# Shaping a minibinder for a Peptidase M15C domain-containing protein

An aspartate beside a tryptophan, on a loop flanked by aromatic and basic side chains, marked the site on this target, a Peptidase M15C domain-containing protein. All structures and binding outcomes here were computational estimates, and none was measured.

Target sequence: MKNPAKLPLPRMEANNRAAPEGDQPERAVPPDGDKYAAELRGVIDRSFLLSERHKGQHNRADRSRGHPTLLEFERKLIKRFAKLGVPMFAHCVYRDDVEQQRLYVKGLSKAKPGQSAHNHGFAVDIVHGTKAWDLTRKQWDLVGHIGKEVAASMGVQVVWGGDWSFYDPAHWELANWRDIGRSL

Starting binder: MKKSKSEEELQEDFNDVALVIVFNLFRLLSLTDDPEKRATYRAMLKILASLSPEVEEYQGPAYFEQ

Predicted complex (target, then binder):
């Protein structure tokens, strides 16, 4: 069993049970010599992280209809990357039915209007500020690992598009978004 | 009865096709280690952005500034 134990969380007891507010927030910082150390170095860009261009990138996504849990996940994920020096931003959150239809008929999405988590504000696409989607497979694996750690710290189940057969590694969504839409 | 498409409508059709190519170029970049193929895919991304403001906005101008 070799799951993410290689990216240690020194505060194991500080998982969701330990309440996030009083804890030291260094749970997702990879240690030196970690499995992802080379990948992390390849995506750090501290000067761009502080740039006005990167600040403006955070305005790209339409969050007006984002579910509060999804938006908190995005915020924590982006902040975690920023603490590591990695300038990530949300490229998309909400997408209306017209845009979804356009993507569907062009083969860019497998979901019909109303059938994408983006249509209901339950998904976010997270990309790199200077590399966009141009990350290596191993660099995307680092993104996936960090996102899953953030979700675990929140006690939230997410789905990462990097685990799909239709590989979509920027994509994150709430795992039960169809049930949330029904207001169980 | 149908009219030929205006230049603006043709540009919009081009932008849609270009975005499909862009999505696939980024997927190819994530799967390939061959430096010549990677350089070619990045050159194609640059060309598509130069031909379409929508594609440039989608990729992000910072992507081409290094």
């Amino acid at each position: 069993m070799k799951n993410p134990a290689k990216l240690p969380l020194p505060r194991m007891e500080a998982n969701n049970r330990a309440a996030p507010e009083g804890d030291q927030p260094e749970r997702a910082v990879p240690p030196d010599g970690d499995k992802y150390a080379a990948e992390l170095r390849g995506v750090i860009d501290r000067s761009f992280l502080l740039s006005e261009r990167h600040k403006g990138q955070h305005n790209r996504a339409d969050r007006s209809r984002g579910h509060p849990t999804l938006l908190e996940f995005e915020r924590k994920l982006i902040k975690r990357f920023a603490k590591l020096g990695v300038p990530m931003f949300a490229h998309c959150v909400y997408r209306d039915d017209v845009e979804q239809q356009r993507l569907y008929v062009k083969g860019l999405s497998k979901a019909k209007p109303g059938q994408s988590a983006h249509n209901h504000g339950f998904a976010v696409d997270i990309v790199h500020g200077t590399k966009a989607w141009d990350l290596t497979r191993k660099q995307w694996d680092l993104v996936g690992h960090i996102g899953k750690e953030v979700a675990a710290s929140m006690g939230v189940q997410v789905v990462w598009g990097g685990d799909w057969s239709f590989y979509d590694p920027a994509h994150w969504e709430l795992a039960n978004w169809r049930d949330i839409g029904r207001s169980l | 009865m149908k009219k030929s498409k205006s230049e603006e409508e043709l540009q919009e059709d081009f932008n849609d096709v270009a975005l499909v190519i862009v999505f696939n170029l980024f997927r190819l970049l994530s799967l390939t280690d061959d430096p010549e193929k990677r350089a070619t895919y990045r050159a194609m991304l640059k060309i598509l952005a130069s031909l379409s403001p929508e594609v440039e906005e989608y990729q992000g101008p910072a992507y081409f500034e290094q």

The 66-residue helical binder began with Phe26, Arg38, Arg42 and Tyr63 gathered around the target's Asp134, while several of its acidic residues faced target arginines and a lysine. Each round modified the running best, and substitutions were carried forward only where stated.

## Round 1: leucine 29 to serine

Leucine 29 to serine was called worse for predicted binding. Leu29, in the binder's first helix, had rested against the target's Asp134. Serine is smaller and less suited to helices, but the variant could not be placed reliably, so the cause stayed uncertain.

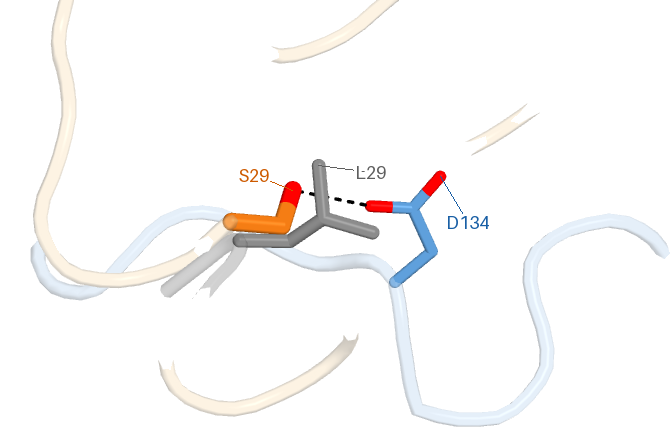
Leucine 29 to serine near target Asp134, with the old side chain gray, the new one orange and target residues blue. In every panel, a dashed line is a polar contact in that particular model; the text follows the consensus of the predictions, so the two can differ.

## Round 2: tyrosine 58 to phenylalanine

Tyrosine 58 to phenylalanine was flagged as possibly neutral for predicted affinity. In the binder's third helix, either ring lay against the target's His91 and Trp133, and the backbone hydrogen bond to His91 survived. The hydroxyl seemed dispensable in this design.

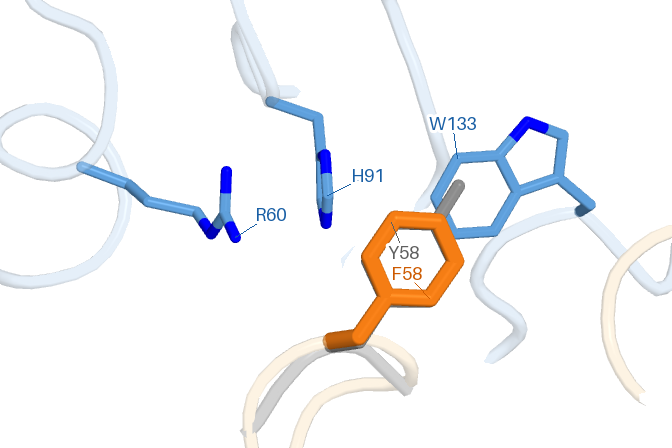
Tyrosine 58 to phenylalanine, with target Arg60, His91 and Trp133.

## Round 3: proline 61 to tyrosine

Put simply, proline 61 to tyrosine was predicted to loosen the binder's grip. Pro61, in the fourth helix, had only grazed the target's Arg53. The variant had no dependable binding position, so any role for added bulk or lost backbone rigidity was conjecture.

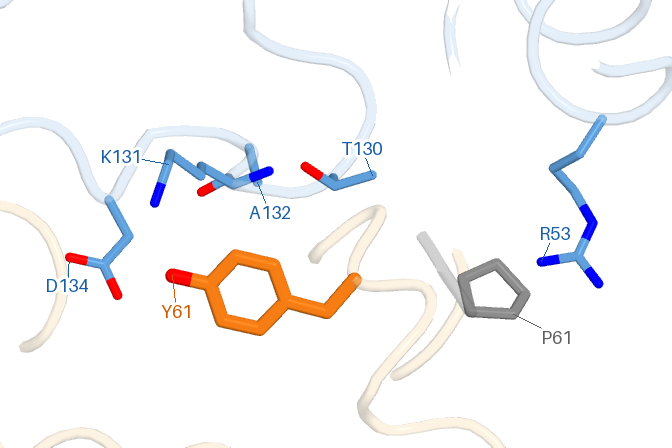
Proline 61 to tyrosine, overlaid on the earlier design's pose, with target Arg53, Thr130, Lys131, Ala132 and Asp134.

## Round 4: phenylalanine 23 to tryptophan, serine 30 to alanine, alanine 62 to aspartate

This triple mutant was expected to bind more avidly than the running best, and replaced it. In the first helix, Phe23 had leaned on the target's Leu108, whereas the larger Trp23 reached Phe166 and Asp168. Ala30, like the serine, only skimmed the target near Arg137 and Tyr167.

In the fourth helix, Asp62 kept alanine's contact with target Phe48 and added a salt bridge to Arg53. The binder's Glu12 also paired with target Arg102 and Lys106. Aromatic packing and charge matching were both plausible contributors, but no single substitution could be credited.

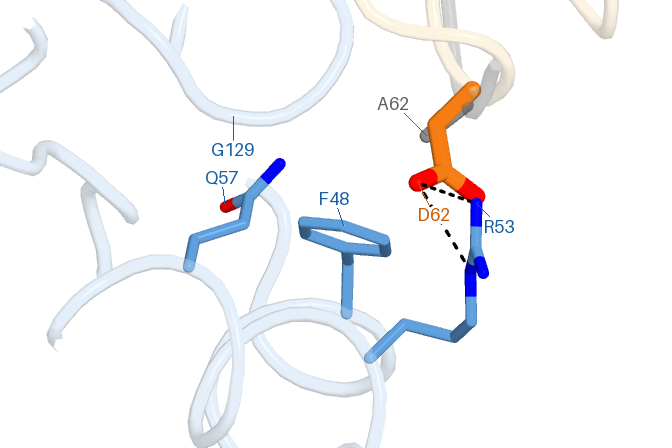
Alanine 62 to aspartate, with target Phe48, Arg53, Gln57 and Gly129.

## Round 5: tyrosine 58 to phenylalanine in the updated binder

Predicted binding strength for tyrosine 58 to phenylalanine now seemed lower than for the running best. Contacts with target His91 and Trp133 persisted, although the binder's distant Glu12 lost its salt bridge to Lys106. Nothing local explained the difference from round 2.

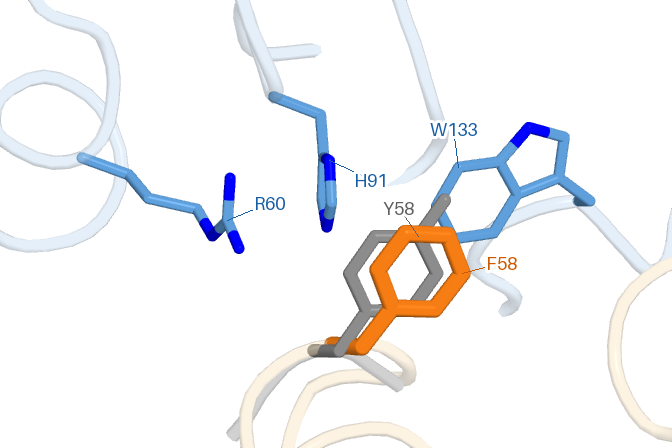
Tyrosine 58 to phenylalanine, with target Arg60, His91 and Trp133.

## Round 6: tyrosine 58 to tryptophan

With tyrosine 58 to tryptophan, predicted binding weakened sharply. The new ring still met target His91 and Trp133, and the backbone hydrogen bond remained, while the binder's Glu12 stopped packing against Arg102. The indole may have been too bulky, though the contacts alone did not explain so large a drop.

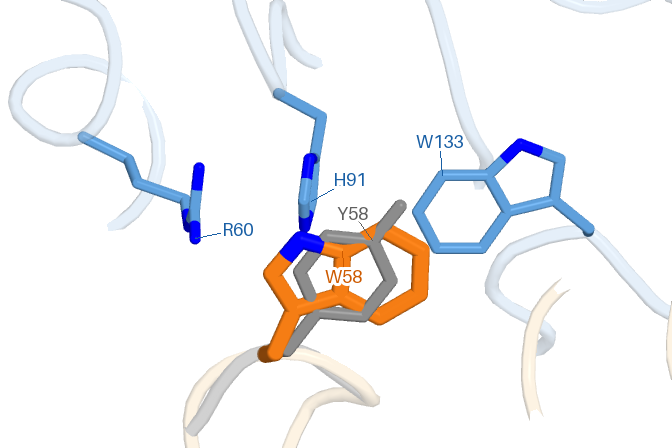
Tyrosine 58 to tryptophan, with target Arg60, His91 and Trp133.

## Round 7: alanine 30 to leucine

The computed call on alanine 30 to leucine was much worse. Where alanine had brushed the surface, leucine pressed against target Trp140, Tyr167 and Pro169, and the binder shifted. Its Trp23 picked up Leu108, but Glu12 lost Arg102 and Lys106. Leucine apparently needed more room than the original fit allowed.

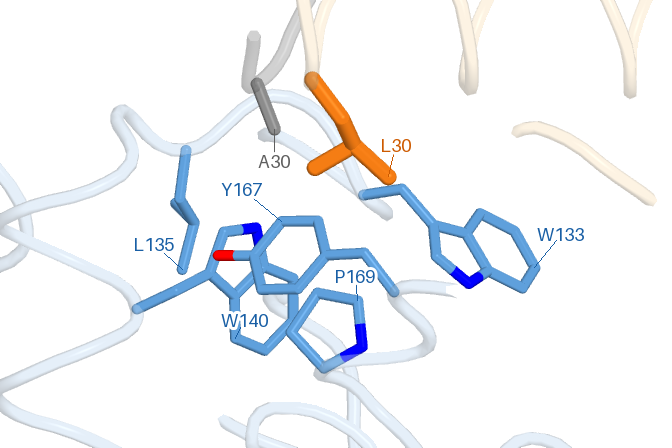
Alanine 30 to leucine, with target Trp133, Leu135, Trp140, Tyr167 and Pro169.

## Round 8: phenylalanine 26 to leucine

Phenylalanine 26 to leucine drew a flag for a possible loss of predicted affinity. From the first helix, the ring had covered target Ala132, Trp133 and Asp134, while leucine reached only Trp133. Contacts elsewhere rearranged, with the binder's Glu12 again losing its partners. A broad, flat side chain probably suited this loop better.

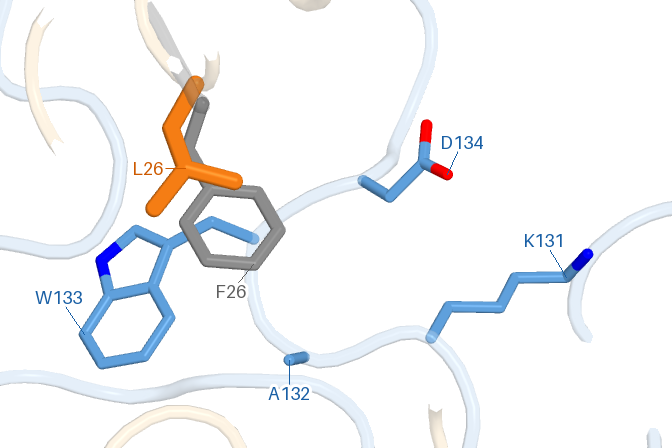
Phenylalanine 26 to leucine, with target Lys131, Ala132, Trp133 and Asp134.

## Round 9: glutamine 59 to isoleucine

In short, glutamine 59 to isoleucine made the binder stick more tightly in the model, and it was carried forward. Gln59, in the third helix, had lightly touched target Ala132. Isoleucine also brushed Trp133, while the binder's Glu12 lost its salt bridge to Lys106. A nonpolar side chain may have suited these neighbors, but such faint contacts explained little.

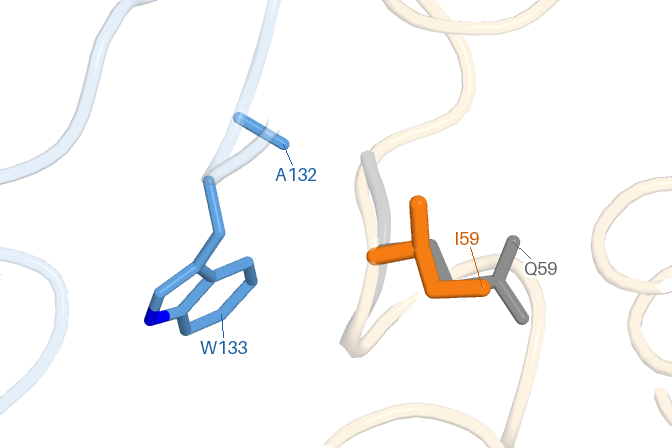
Glutamine 59 to isoleucine, with target Ala132 and Trp133.

## Round 10: leucine 31 to threonine, arginine 42 to lysine, aspartate 62 to lysine

This mutant was expected to bind less avidly than the running best. Thr31, in the first helix, stayed near target Arg137 but lost leucine's light touch on Tyr167. Lys42, in the second, preserved the salt bridge to Asp134. Lys62 packed against Phe48, Arg53 and Thr130, replacing the salt bridge to Arg53 with a like charge. Repulsion was a reasonable suspect, but the substitutions were not separated.

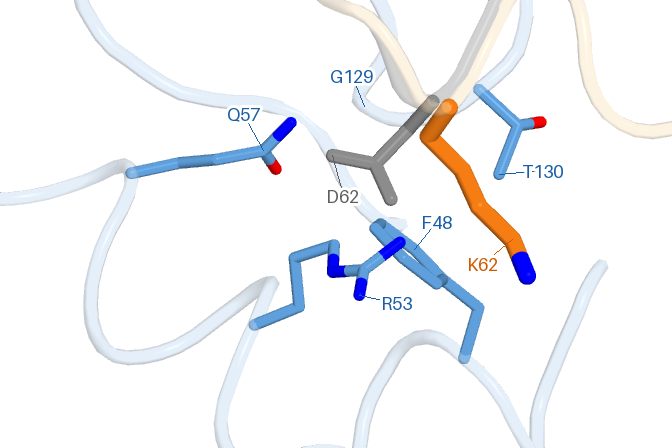
Aspartate 62 to lysine, with target Phe48, Arg53, Gln57, Gly129 and Thr130.

## Round 11: alanine 30 to glutamate

Modelled binding strength for alanine 30 to glutamate came out lower than for the running best. Ala30 had by now formed a backbone-to-backbone hydrogen bond with target Arg137. Glutamate traded it for a salt bridge and packing against Arg137 and Tyr167, while the binder's Arg27 lost Phe166. As with leucine, size seemed to outweigh the new contacts.

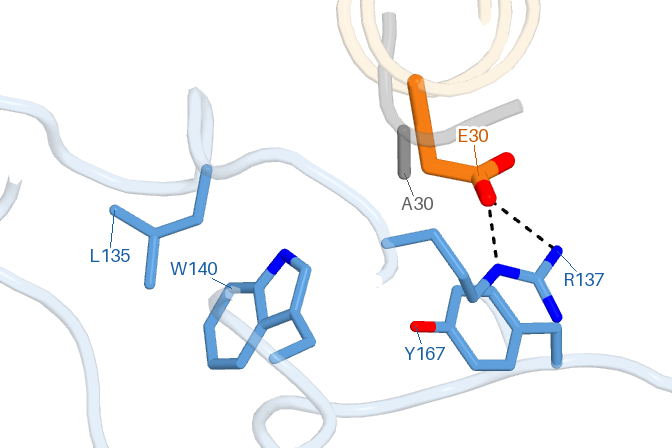
Alanine 30 to glutamate, with target Leu135, Arg137, Trp140 and Tyr167.

## Round 12: leucine 31 to aspartate

With leucine 31 to aspartate, predicted binding improved, and this became the running best. Leucine had made only glancing contact with target Arg137 and Tyr167. Aspartate formed a salt bridge to Arg137, and the binder's Asp62 gained a hydrogen bond to Gln57. Position 31 apparently offered a way to pair with that arginine without crowding position 30.

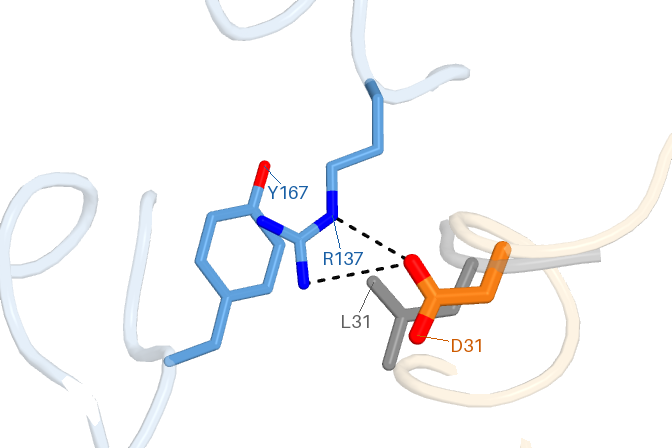
Leucine 31 to aspartate, with target Arg137 and Tyr167.

## Round 13: leucine 29 to isoleucine, arginine 42 to glutamate, tyrosine 63 to leucine

The computed call on this trio was far worse. All the original residues had faced target Asp134: Leu29 grazed it, Arg42 formed a salt bridge, and Tyr63 hydrogen-bonded to it while packing along Lys131 and Ala132. Glutamate could have repelled Asp134, and leucine lacked tyrosine's hydroxyl. No trustworthy pose emerged, however, and the blame could not be divided.

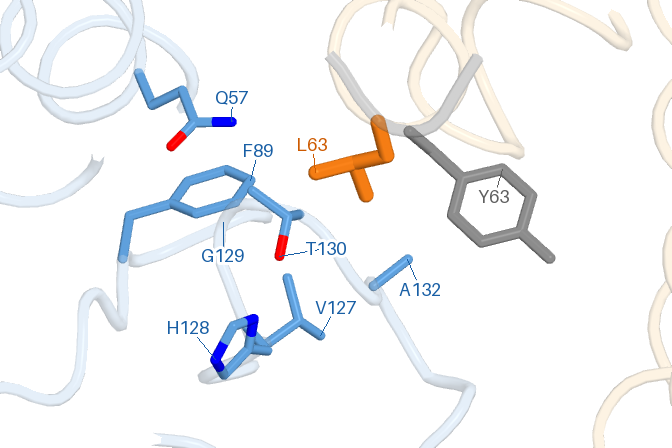
Tyrosine 63 to leucine, with target Gln57, Phe89, Val127, His128, Gly129, Thr130 and Ala132.

## Round 14: tryptophan 23 to tyrosine

Tryptophan 23 to tyrosine was flagged as possibly leaving predicted affinity unchanged. Tryptophan had spread across target Phe166, Tyr167 and Asp168. Tyrosine kept Phe166 and hydrogen-bonded to the backbone of Tyr167, perhaps making up for its smaller surface.

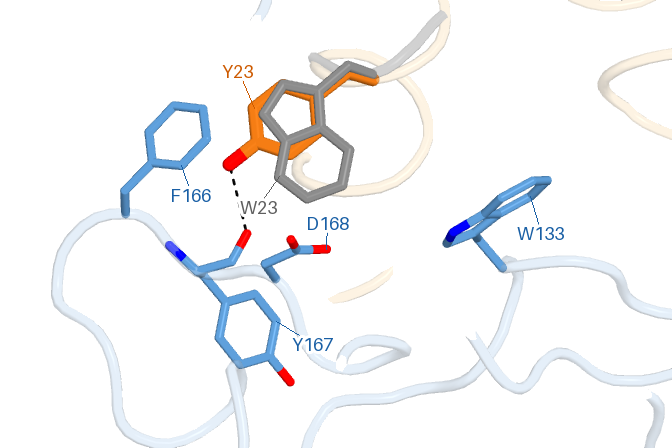
Tryptophan 23 to tyrosine, with target Trp133, Phe166, Tyr167 and Asp168.

## Round 15: aspartate 62 to alanine

Put simply, aspartate 62 to alanine left the modelled grip about as before. Alanine gave up the salt bridge to target Arg53 and the hydrogen bond to Gln57, but packed against Phe48 and Thr130. This reversal suggested that the aspartate was not needed to sustain the gain from round 4.

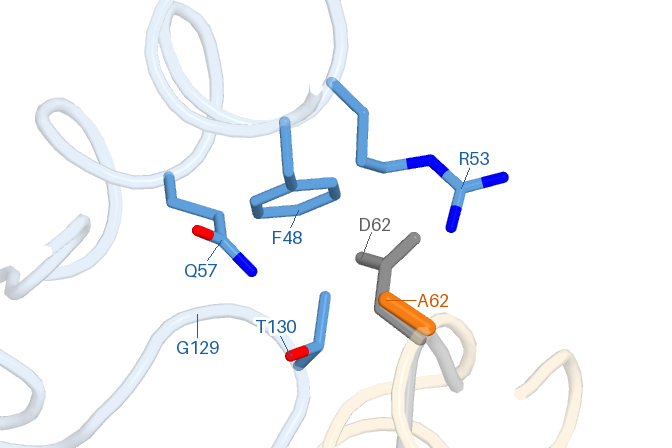
Aspartate 62 to alanine, with target Phe48, Arg53, Gln57, Gly129 and Thr130.

## Round 16: tyrosine 58 to threonine

The tyrosine 58 to threonine mutant was expected to bind much as the running best did. Threonine lost the packing against target His91 and Trp133 but retained the backbone hydrogen bond. A ring therefore seemed optional here. Since every variant kept that bond, it could not explain their differing outcomes.

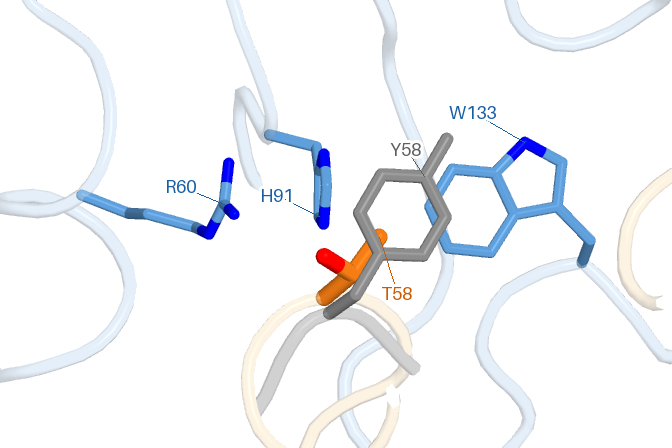
Tyrosine 58 to threonine, with target Arg60, His91 and Trp133.

## Round 17: glutamate 65 to asparagine

Predicted binding strength for glutamate 65 to asparagine seemed level with the running best. Glu65, in the fourth helix, had formed a salt bridge with target Arg53, whereas asparagine found no lasting partner. The binder's Asp62 now also packed against that arginine, possibly compensating.

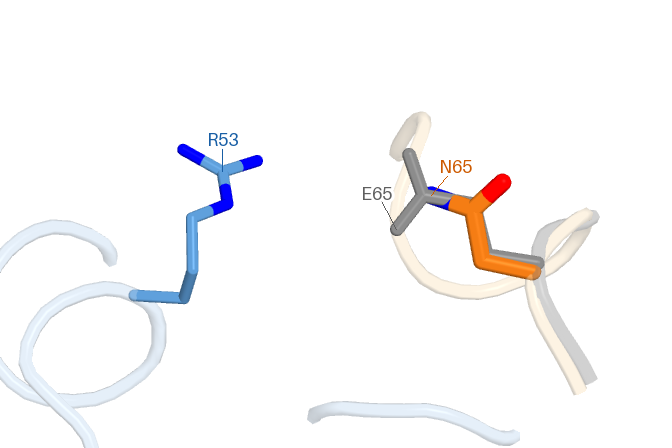
Glutamate 65 to asparagine, with target Arg53.

## Round 18: aspartate 16 to glycine

With aspartate 16 to glycine, predicted binding held steady. This first-helix aspartate had paired with target Arg102 and Lys106 and packed against Lys106 and Leu108. Glycine merely skimmed Leu108, and the binder's Trp23 lost contact with Asp168. Nearby Glu12 and Asp13 may have supplied enough negative charge.

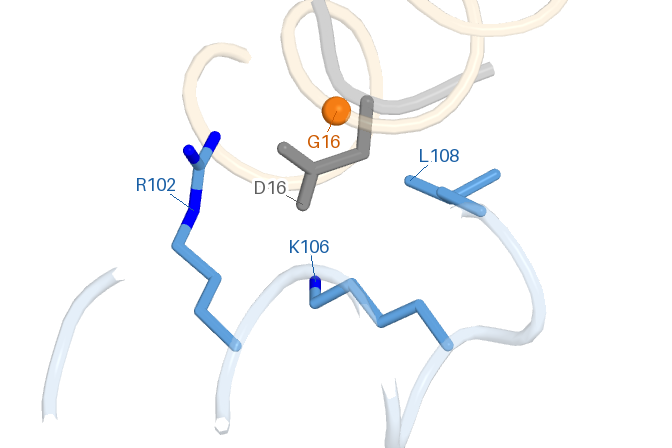
Aspartate 16 to glycine, with target Arg102, Lys106 and Leu108.

## What the predictions favored

The overall best was the round 12 design, carrying Trp23, Ala30, Asp31, Ile59 and Asp62. Its interface was modelled confidently, and its predicted binding was far better than the starting binder's.

Final binder: MKKSKSEEELQEDFNDVALVIVWNLFRLLADTDDPEKRATYRAMLKILASLSPEVEEYIGPDYFEQ

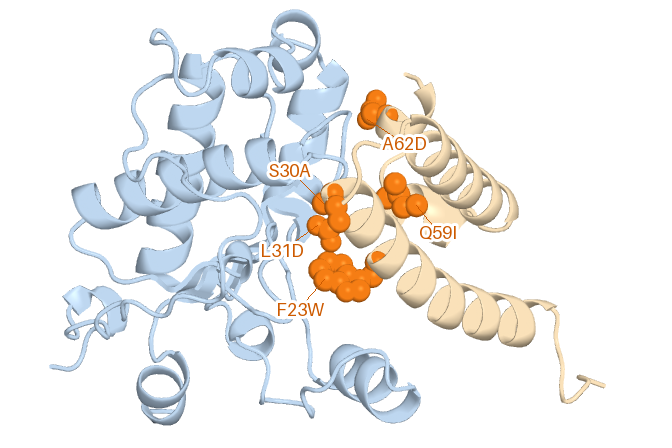
The whole final complex, with the target pale blue, the binder pale orange and side chains that differ from the start as orange spheres.

The predictions favored a binder that covered the target's Trp133 and Asp134 with Phe26. Arg38, Arg42 and Tyr63 supplied positive charges and a hydroxyl to Asp134, although none was tested alone. Toward target Phe166, tryptophan or tyrosine served at binder position 23. Near target Arg137, the preferred arrangement was a small residue at 30 followed by aspartate at 31. Isoleucine was favored over glutamine at 59, and tyrosine or threonine was acceptable at 58.

Binder acids at 16, 62 and 65 matched basic target residues, yet each could be removed individually with little predicted cost. The changes to avoid were larger side chains at 30, leucine at 26, tryptophan at 58 and, in the improved binder, phenylalanine at 58. With less certainty, the predictions also argued against serine at 29, tyrosine at 61, and charges that would repel the target's Asp134 or Arg53.